# Nanobody substitutions against a glutaredoxin domain-containing protein

The target was a glutaredoxin domain-containing protein from Bacillota.

Target sequence: MINKKVVFGSSMCPDCIVMKNELDKRGIKYLYLDINENLANLKKFLIFRENSAFDFAKKNGSIGIPAMVINDGEKIIFSIEEFDKLF

Starting nanobody, numbered sequentially along the chain: QVQLVESGGGLVQPGGSLRLSCAASGFDDDDYVDYAMGWFRQAPGQGLEAVAAISSKGKRSYYADSVKGRFTISRDNSKNTLYLQMNSLRAEDTAVYYCAASKPGFGLSLGSSGYWGQGTLVTVSS

Co-folded model of the target and the binder:
């Protein structure tokens, strides 16, 4: 089973900054896709955002970042605390 | 309705210090503690730069390389307030400073995509 980690975030989002910094300090391998940098990153994010894991964000009018997408959407988590529970 | 209001900006000489505050209001009971907070700055003609960020509850912090050792981010969750202590100020620190809040969001029904303050001007000049 591939343990692929993709984090969607923004350089304008304090939570995203904190999550990215923490993952980097721990030496965790992941791909960071900033949704502000180009439309391709945003488009990829919006496809995953259809997942029910984002229902809280959709209901509240929130973007839903940071979002760590594990194994192409098998699991989606939104905080370093959730990361700690899985790894 | 959530509001963030920055204060403490002003004119200061190089080598001086300033303390910025960001007062948060309109959060439901104890909701502020669930937000990560950050300071951003924008110098004239430049893009926005993340200066410092602090996790919800305050356990983890980030600093841009340009400010490490000179600036300290902190929060007082009992007062719903974020701070930036800026020491050893340099001319290149001149900018409008904004505070921002965001909440990581699996399993929470609280509405938030992020909030921004209006900014406070810091001018570092002889």
């Amino acid at each position: 089973m591939i343990n692929k980690k993709v984090v969607f975030g923004s350089s304008m989002c304090p939570d995203c900054i904190v999550m990215k910094n923490e993952l980097d300090k721990r030496g965790i391998k992941y791909l960071y896709l900033d949704i502000n940098e180009n439309l391709a990153n945003l488009k990829k994010f919006l496809i995953f955002r259809e997942n029910s894991a984002f229902d809280f964000a959709k209901k509240n009018g929130s973007i839903g970042i940071p979002a760590m997408v594990i194994n192409d959407g098998e699991k989606i988590i939104f905080s370093i605390e959730e990361f700690d529970k899985l790894f | 309705q959530v509001q963030l209001v920055e204060s403490g900006g002003g004119l200061v000489q190089p080598g001086g210090s300033l303390r910025l505050s960001c007062a948060a209001s309109g959060f439901d009971d104890d909701d502020y503690v669930d937000y990560a907070m950050g300071w951003f700055r924008q110098a004239p003609g430049q893009g926005l730069e993340a200066v410092a960020a602090i996790s919800s509850k305050g356990k983890r912090s980030y600093y841009a390389d340009s400010v490490k050792g000179r600036f300290t981010i902190s929060r007082d969750n009992s007062k719903n307030t974020l701070y930036l202590q800026m020491n050893s100020l340099r001319a290149e620190d001149t900018a409008v400073y904004y505070c921002a809040a965001s909440k990581p969001g699996f399993g929470l029904s609280l509405g938030s995509s992020g909030y921004w303050g209006q900014g406070t001007l810091v001018t570092v000049s002889s």

All structures and binding effects described here were computed rather than measured.

## 1. S55F and G105W

The nanobody substitutions S55F in CDR2 and G105W in CDR3 came out far behind the starting design in the prediction. Originally, S55 had only grazed target V18, and G105 target F56 and F78. The variant could not be placed reliably on the target, perhaps because one or both aromatic rings lacked room. The starting design remained the template, the best design so far on which each step was built.

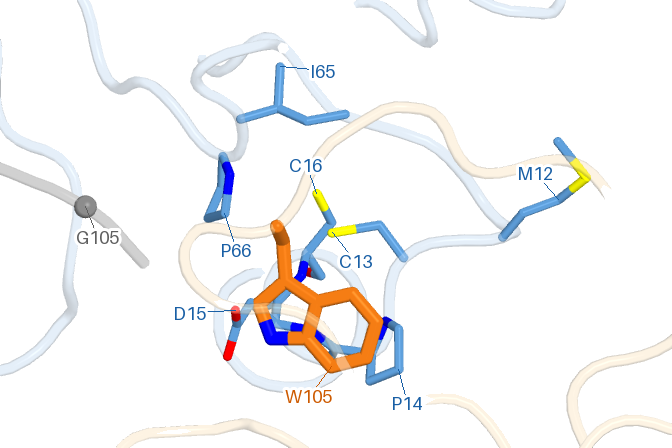
G105W laid onto the template's pose near target P14, D15 and I65, with the old side chain gray, the new one orange and target residues blue. Here and below, any dashes link polar atoms that lie close in one sampled model; the description keeps to bonds found in a majority of the models.

## 2. R60Y and G114Y

With R60Y in CDR2 and G114Y in CDR3, predicted affinity rose. R60 had formed salt bridges with target E22 and E81, but also lay near the positive charge of target R26. Y60 instead rested against V18, E22 and I80 on the target's helices, so nonpolar packing and relief from repulsion may have outweighed the lost salt bridges. Y114 brushed target M12, where glycine had made no steady contact, and may also have contributed. Both substitutions entered the template.

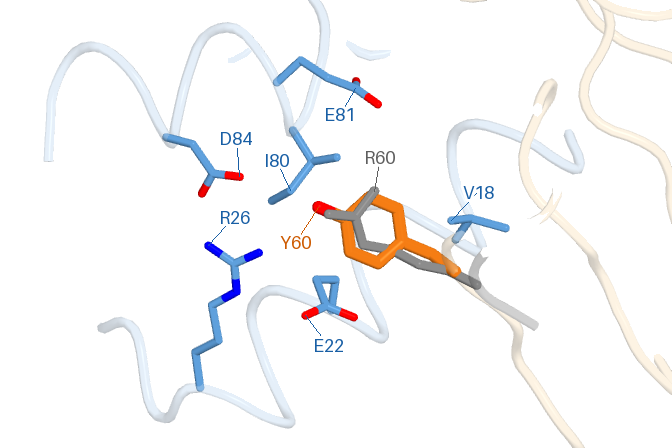
R60Y among target V18, E22, R26, I80 and E81.

## 3. A36K and M37Y

The CDR1 pair A36K and M37Y was predicted to bind far more weakly than the template and was discarded. A36 had fitted against target P14 and D15, while M37 had lain at the edge of P14. Although lysine might in principle pair with D15, no dependable complex emerged, which suggested crowding by one or both larger side chains.

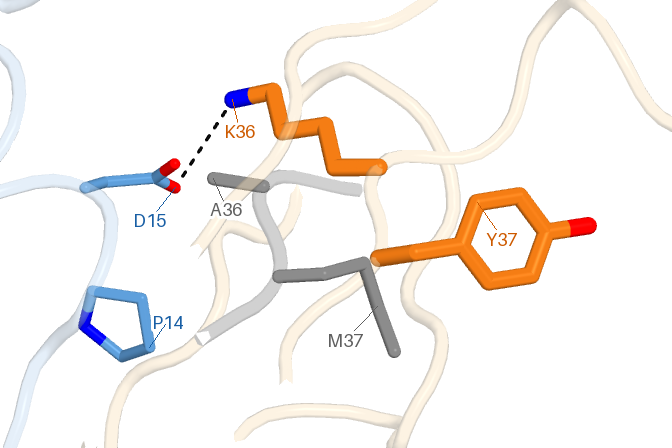
A36K and M37Y beside target P14 and D15.

## 4. Y62Q and Y114H

Y62Q in CDR2 and Y114H in CDR3 lowered predicted affinity sharply. Y62 had lain against I17 and N21 on a target helix, whereas Y114 had only skimmed target M12. Losing the ring at 62 therefore seemed the likelier cause, though the variant's position was too uncertain to reveal new contacts. Both tyrosines were retained.

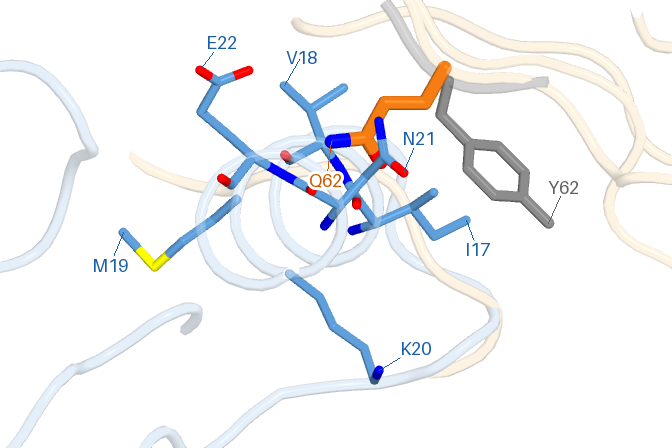
Y62Q laid onto the template's pose near target I17 and N21.

## 5. S102N and S112P

In CDR3, S102N and S112P left predicted affinity about the same. S102 had hydrogen-bonded to the backbone and side chain of target D15. N102 kept the backbone bond and exchanged the other for packing against D15, apparently an even trade. Position 112 had no steady target contact as either serine or proline. The template was unchanged.

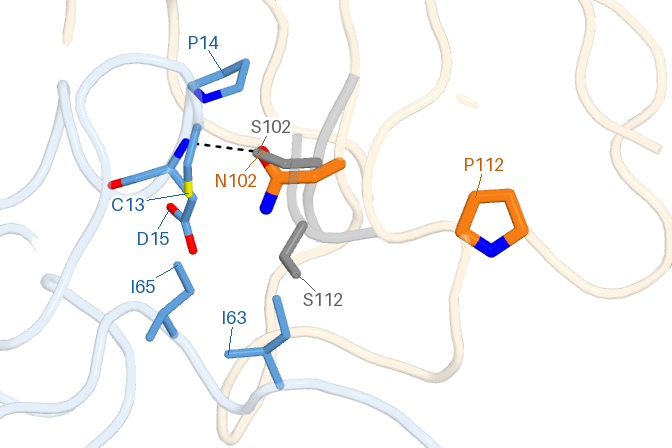
S102N and S112P with target C13, P14 and D15.

## 6. S102G and Y114Q

The CDR3 substitutions S102G and Y114Q came out behind in the prediction. G102 lost serine's hydrogen bonds to target D15 and had only marginal contact with P14 and D15. Q114 gained a hydrogen bond to the backbone of target M12, but this may have been too little to offset removing the side chain at 102. Neither was kept.

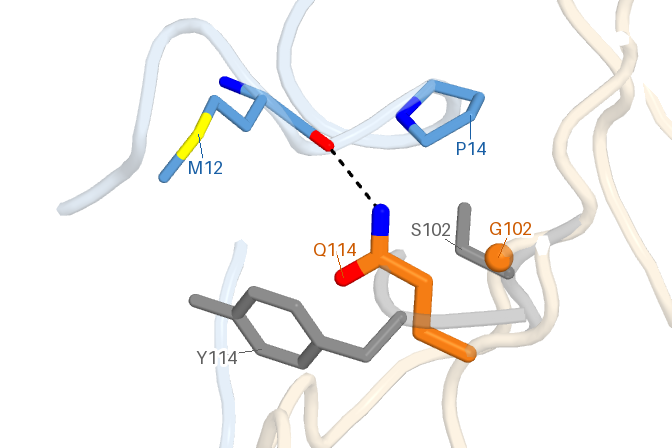
Y114Q and S102G near target M12 and P14, with the template laid onto the new pose.

## 7. S102I and L108N

S102I and L108N, both in CDR3, were together expected to hurt binding severely and were dropped. Isoleucine removed the hydroxyl that had bonded to target D15, while asparagine put a polar amide where leucine had packed against target I63. Either change could have been costly, and the model offered no trustworthy arrangement of the variant on the target.

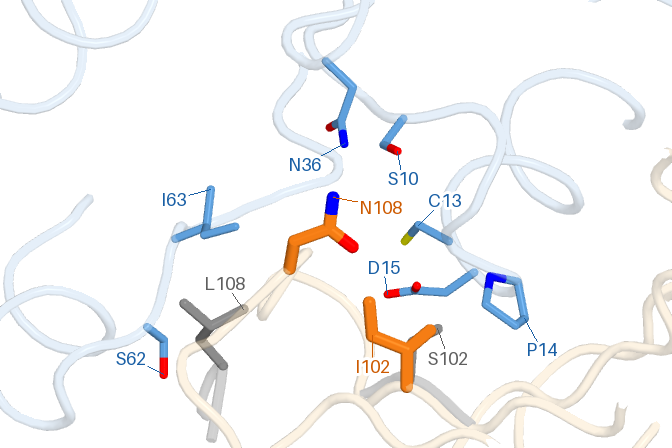
L108N and S102I laid onto the template's pose near target P14, D15 and I63.

## 8. P104K and G107V

After P104K and G107V in CDR3, predicted affinity fell steeply. P104 had rested on target D15, and G107 had lightly touched target S62. The variant had no well-defined binding mode. Because proline restricts a backbone and glycine permits unusual turns, replacing them may have disturbed the loop's shape. The template stood.

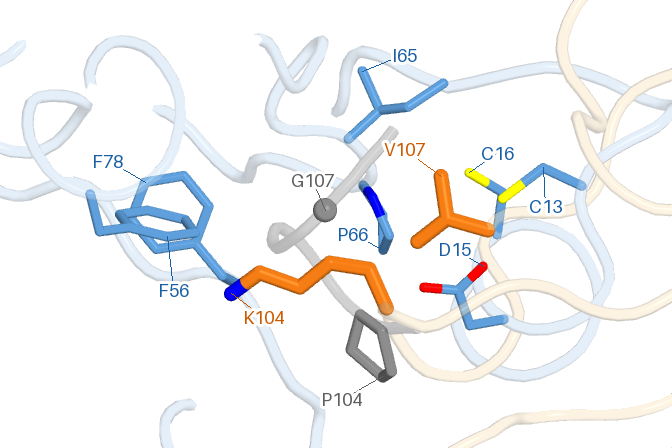
P104K and G107V laid onto the template's pose near target D15, F56 and F78.

## 9. S102I and F106G

Combining S102I with F106G in CDR3 put the variant far behind in the prediction. Besides losing serine's bonds to target D15, it lacked the ring of F106, a residue that had packed against target F56 and N60 and bonded through its backbone to S62. New contacts could not be assigned reliably, and the pair was rejected. S102I had now featured in two large losses, but never alone.

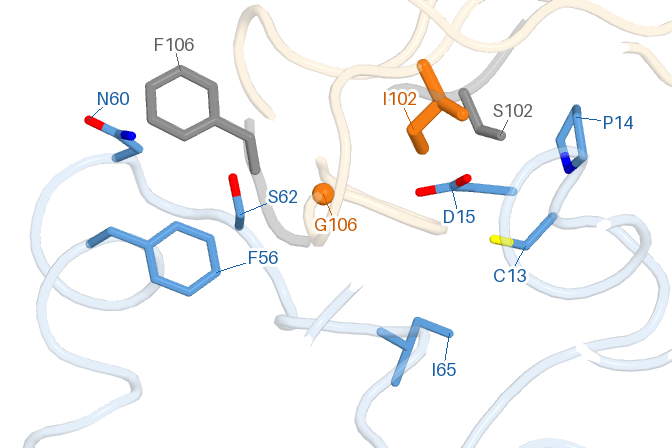
F106G and S102I with target D15, F56, N60 and S62.

## 10. A36R and F106E

A variant carrying A36R in CDR1 and F106E in CDR3 was predicted to bind much more weakly and was set aside. Its placement was unresolved. Like lysine earlier, arginine may have been too large for alanine's place against target P14 and D15. Glutamate, meanwhile, brought a negative charge where phenylalanine had met target F56 and N60, plausibly a poor match for a partly aromatic surface.

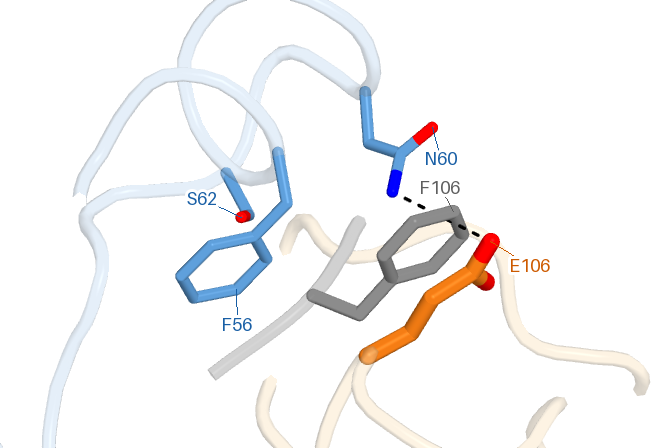
F106E beside target F56, N60 and S62.

## 11. S61T and P104A

S61T in CDR2 and P104A in CDR3 came out ahead in the prediction, and both joined the template. T61 preserved serine's backbone hydrogen bond to target N21. Where proline had packed against target D15, A104 bonded to it through its backbone and also contacted target S79. Alanine has the amide hydrogen that proline lacks, which may explain this bond. Elsewhere, nanobody K59 gained a salt bridge with target D84, and neither substitution could be credited alone.

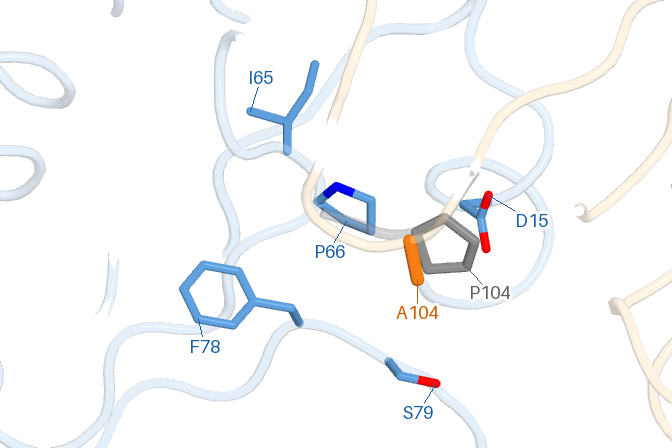
P104A with target D15, F78 and S79.

## 12. S102V and F106R

With S102V and F106R in CDR3, the nanobody was predicted to bind more tightly, and it became the template. V102 gave up serine's hydrogen bonds to target D15 and nestled against C13, P14 and D15. R106 kept phenylalanine's contact with target F56, but not the packing against N60 and S62 or the backbone bond to I63.

The whole pose shifted. Nanobody A53 gained contact with target P14, while the K59 salt bridge and the backbone bonds from nanobody K103 and A104 to D15 disappeared. Valine may have fitted where the larger isoleucine could not, and arginine can interact favorably with aromatic rings, but the contacts only partly explained the gain.

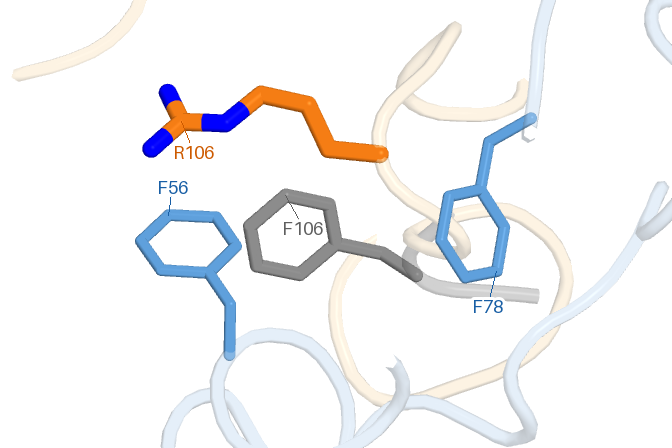
F106R near target F56 and F78, with the earlier binder laid onto the new pose.

## 13. G58R and A104S

G58R in CDR2 and A104S in CDR3 were expected to hurt binding and were not carried forward. Position 58 had no steady target contact before or after. S104 formed a hydrogen bond to target D15, which alanine had only grazed since the pose shifted. The contacts thus did not account for the decline.

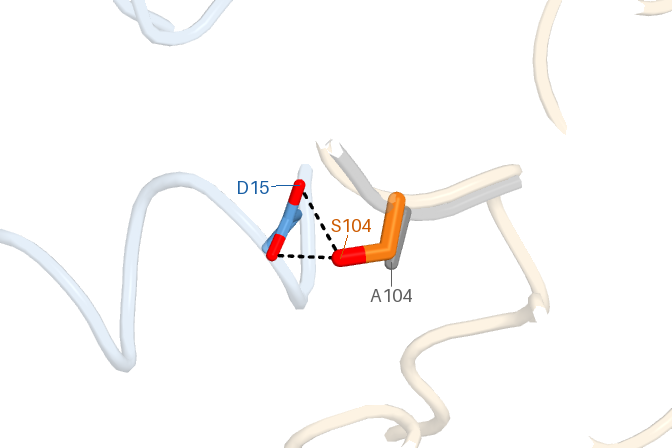
A104S beside target D15.

## 14. M37L and K57R

M37L in CDR1 and K57R in CDR2 came out roughly level with the template in the prediction. Leucine, like methionine, only brushed target P14, and neither basic residue at 57 engaged the target steadily. These conservative, peripheral substitutions appeared to be tolerated, but were not adopted.

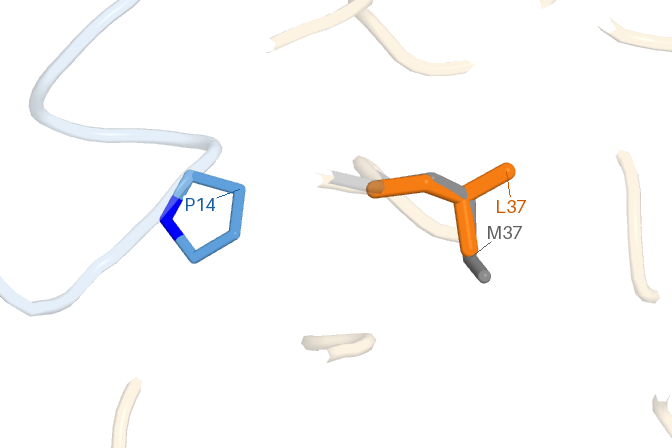
M37L beside target P14.

## 15. G38D and S112R

G38D in CDR1 with S112R in CDR3 caused a large fall in predicted affinity. G38 had been just within reach of target P14, whereas S112 had made no lasting contact. No convincing complex was obtained. Since position 112 had earlier tolerated proline, crowding a charged aspartate against P14 seemed the likelier problem. Both substitutions were discarded.

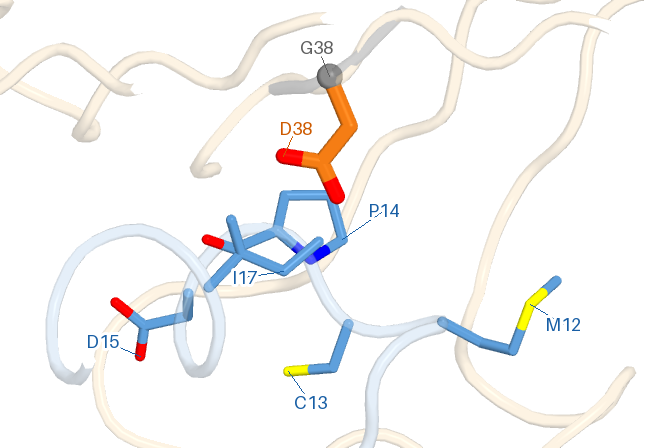
G38D laid onto the template's pose near target M12, P14 and I17.

## 16. R106F and L108M

The CDR3 reversion R106F, paired with L108M, was predicted to weaken binding. R106 and L108 had both leaned on target F56. In the variant, F106 met target N60 and bonded through its backbone to S62, while M108 lay against target C13 and I65 and formed a backbone bond with I63. These additions may not have compensated for leaving F56, and the template stayed as it was.

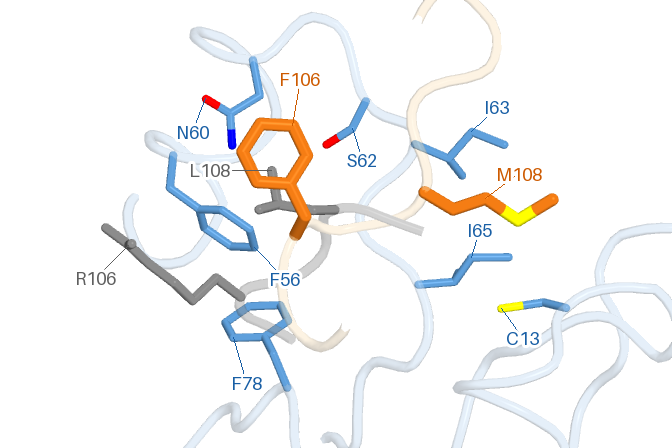
L108M and R106F among target C13, F56, N60, S62, I63 and I65.

## 17. Y60I and L108I

Y60I in CDR2 and L108I in CDR3 fell far behind in the prediction and were not retained. I60 kept tyrosine's contact with target E22 but packed against V18 in place of I80. I108 still met target F56 and added N60. Isoleucine may have been too short to span E22 and I80, although such modest contact changes did not fully explain so large a loss.

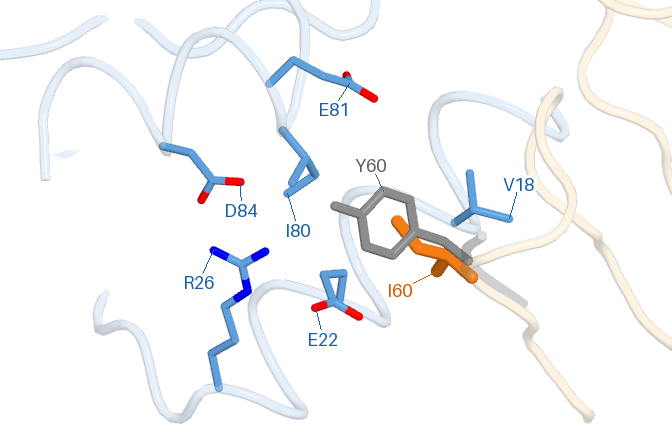
Y60I among target V18, E22 and I80.

## The resulting design and the target's preferences

The best design was the template from step 12, carrying R60Y, S61T, S102V, P104A, F106R and G114Y. It was predicted to bind far more tightly than the starting nanobody, with a confidently modelled interface.

Final sequence: QVQLVESGGGLVQPGGSLRLSCAASGFDDDDYVDYAMGWFRQAPGQGLEAVAAISSKGKYTYYADSVKGRFTISRDNSKNTLYLQMNSLRAEDTAVYYCAAVKAGRGLSLGSSYYWGQGTLVTVSS

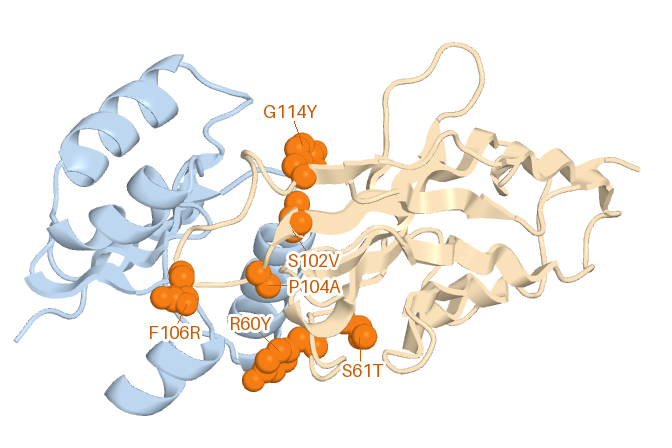
The whole final complex, with the target pale blue, the nanobody pale orange and side chains that differ from the start as orange spheres.

The predictions favored compact nanobody residues around target P14 and D15: A36, A53 and V102 for packing, and G105 for a backbone hydrogen bond to D15. Aromatic residues flanked this center. Framework F40 covered target M12, P14 and I17, framework W116 rested on M12, and Y114 bonded to the M12 backbone. In CDR2, Y60 spanned target E22 and I80, Y62 lay along I17 and N21, and the T61 backbone bonded to N21. In CDR3, the long side chains of R106 and L108 met target F56, and the nonpolar L110 met I63.

The predictions disfavored variants that put bulky or charged residues at nanobody positions 36, 38 or 105, replaced tyrosine at 60 or 62, or carried glycine or isoleucine at 102, glycine or glutamate at 106, or a substitute for L108. Because substitutions came in pairs, these individual assignments remained inferences. Overall, the modelled interface appeared to reward well-fitted packing more consistently than added hydrogen bonds or salt bridges.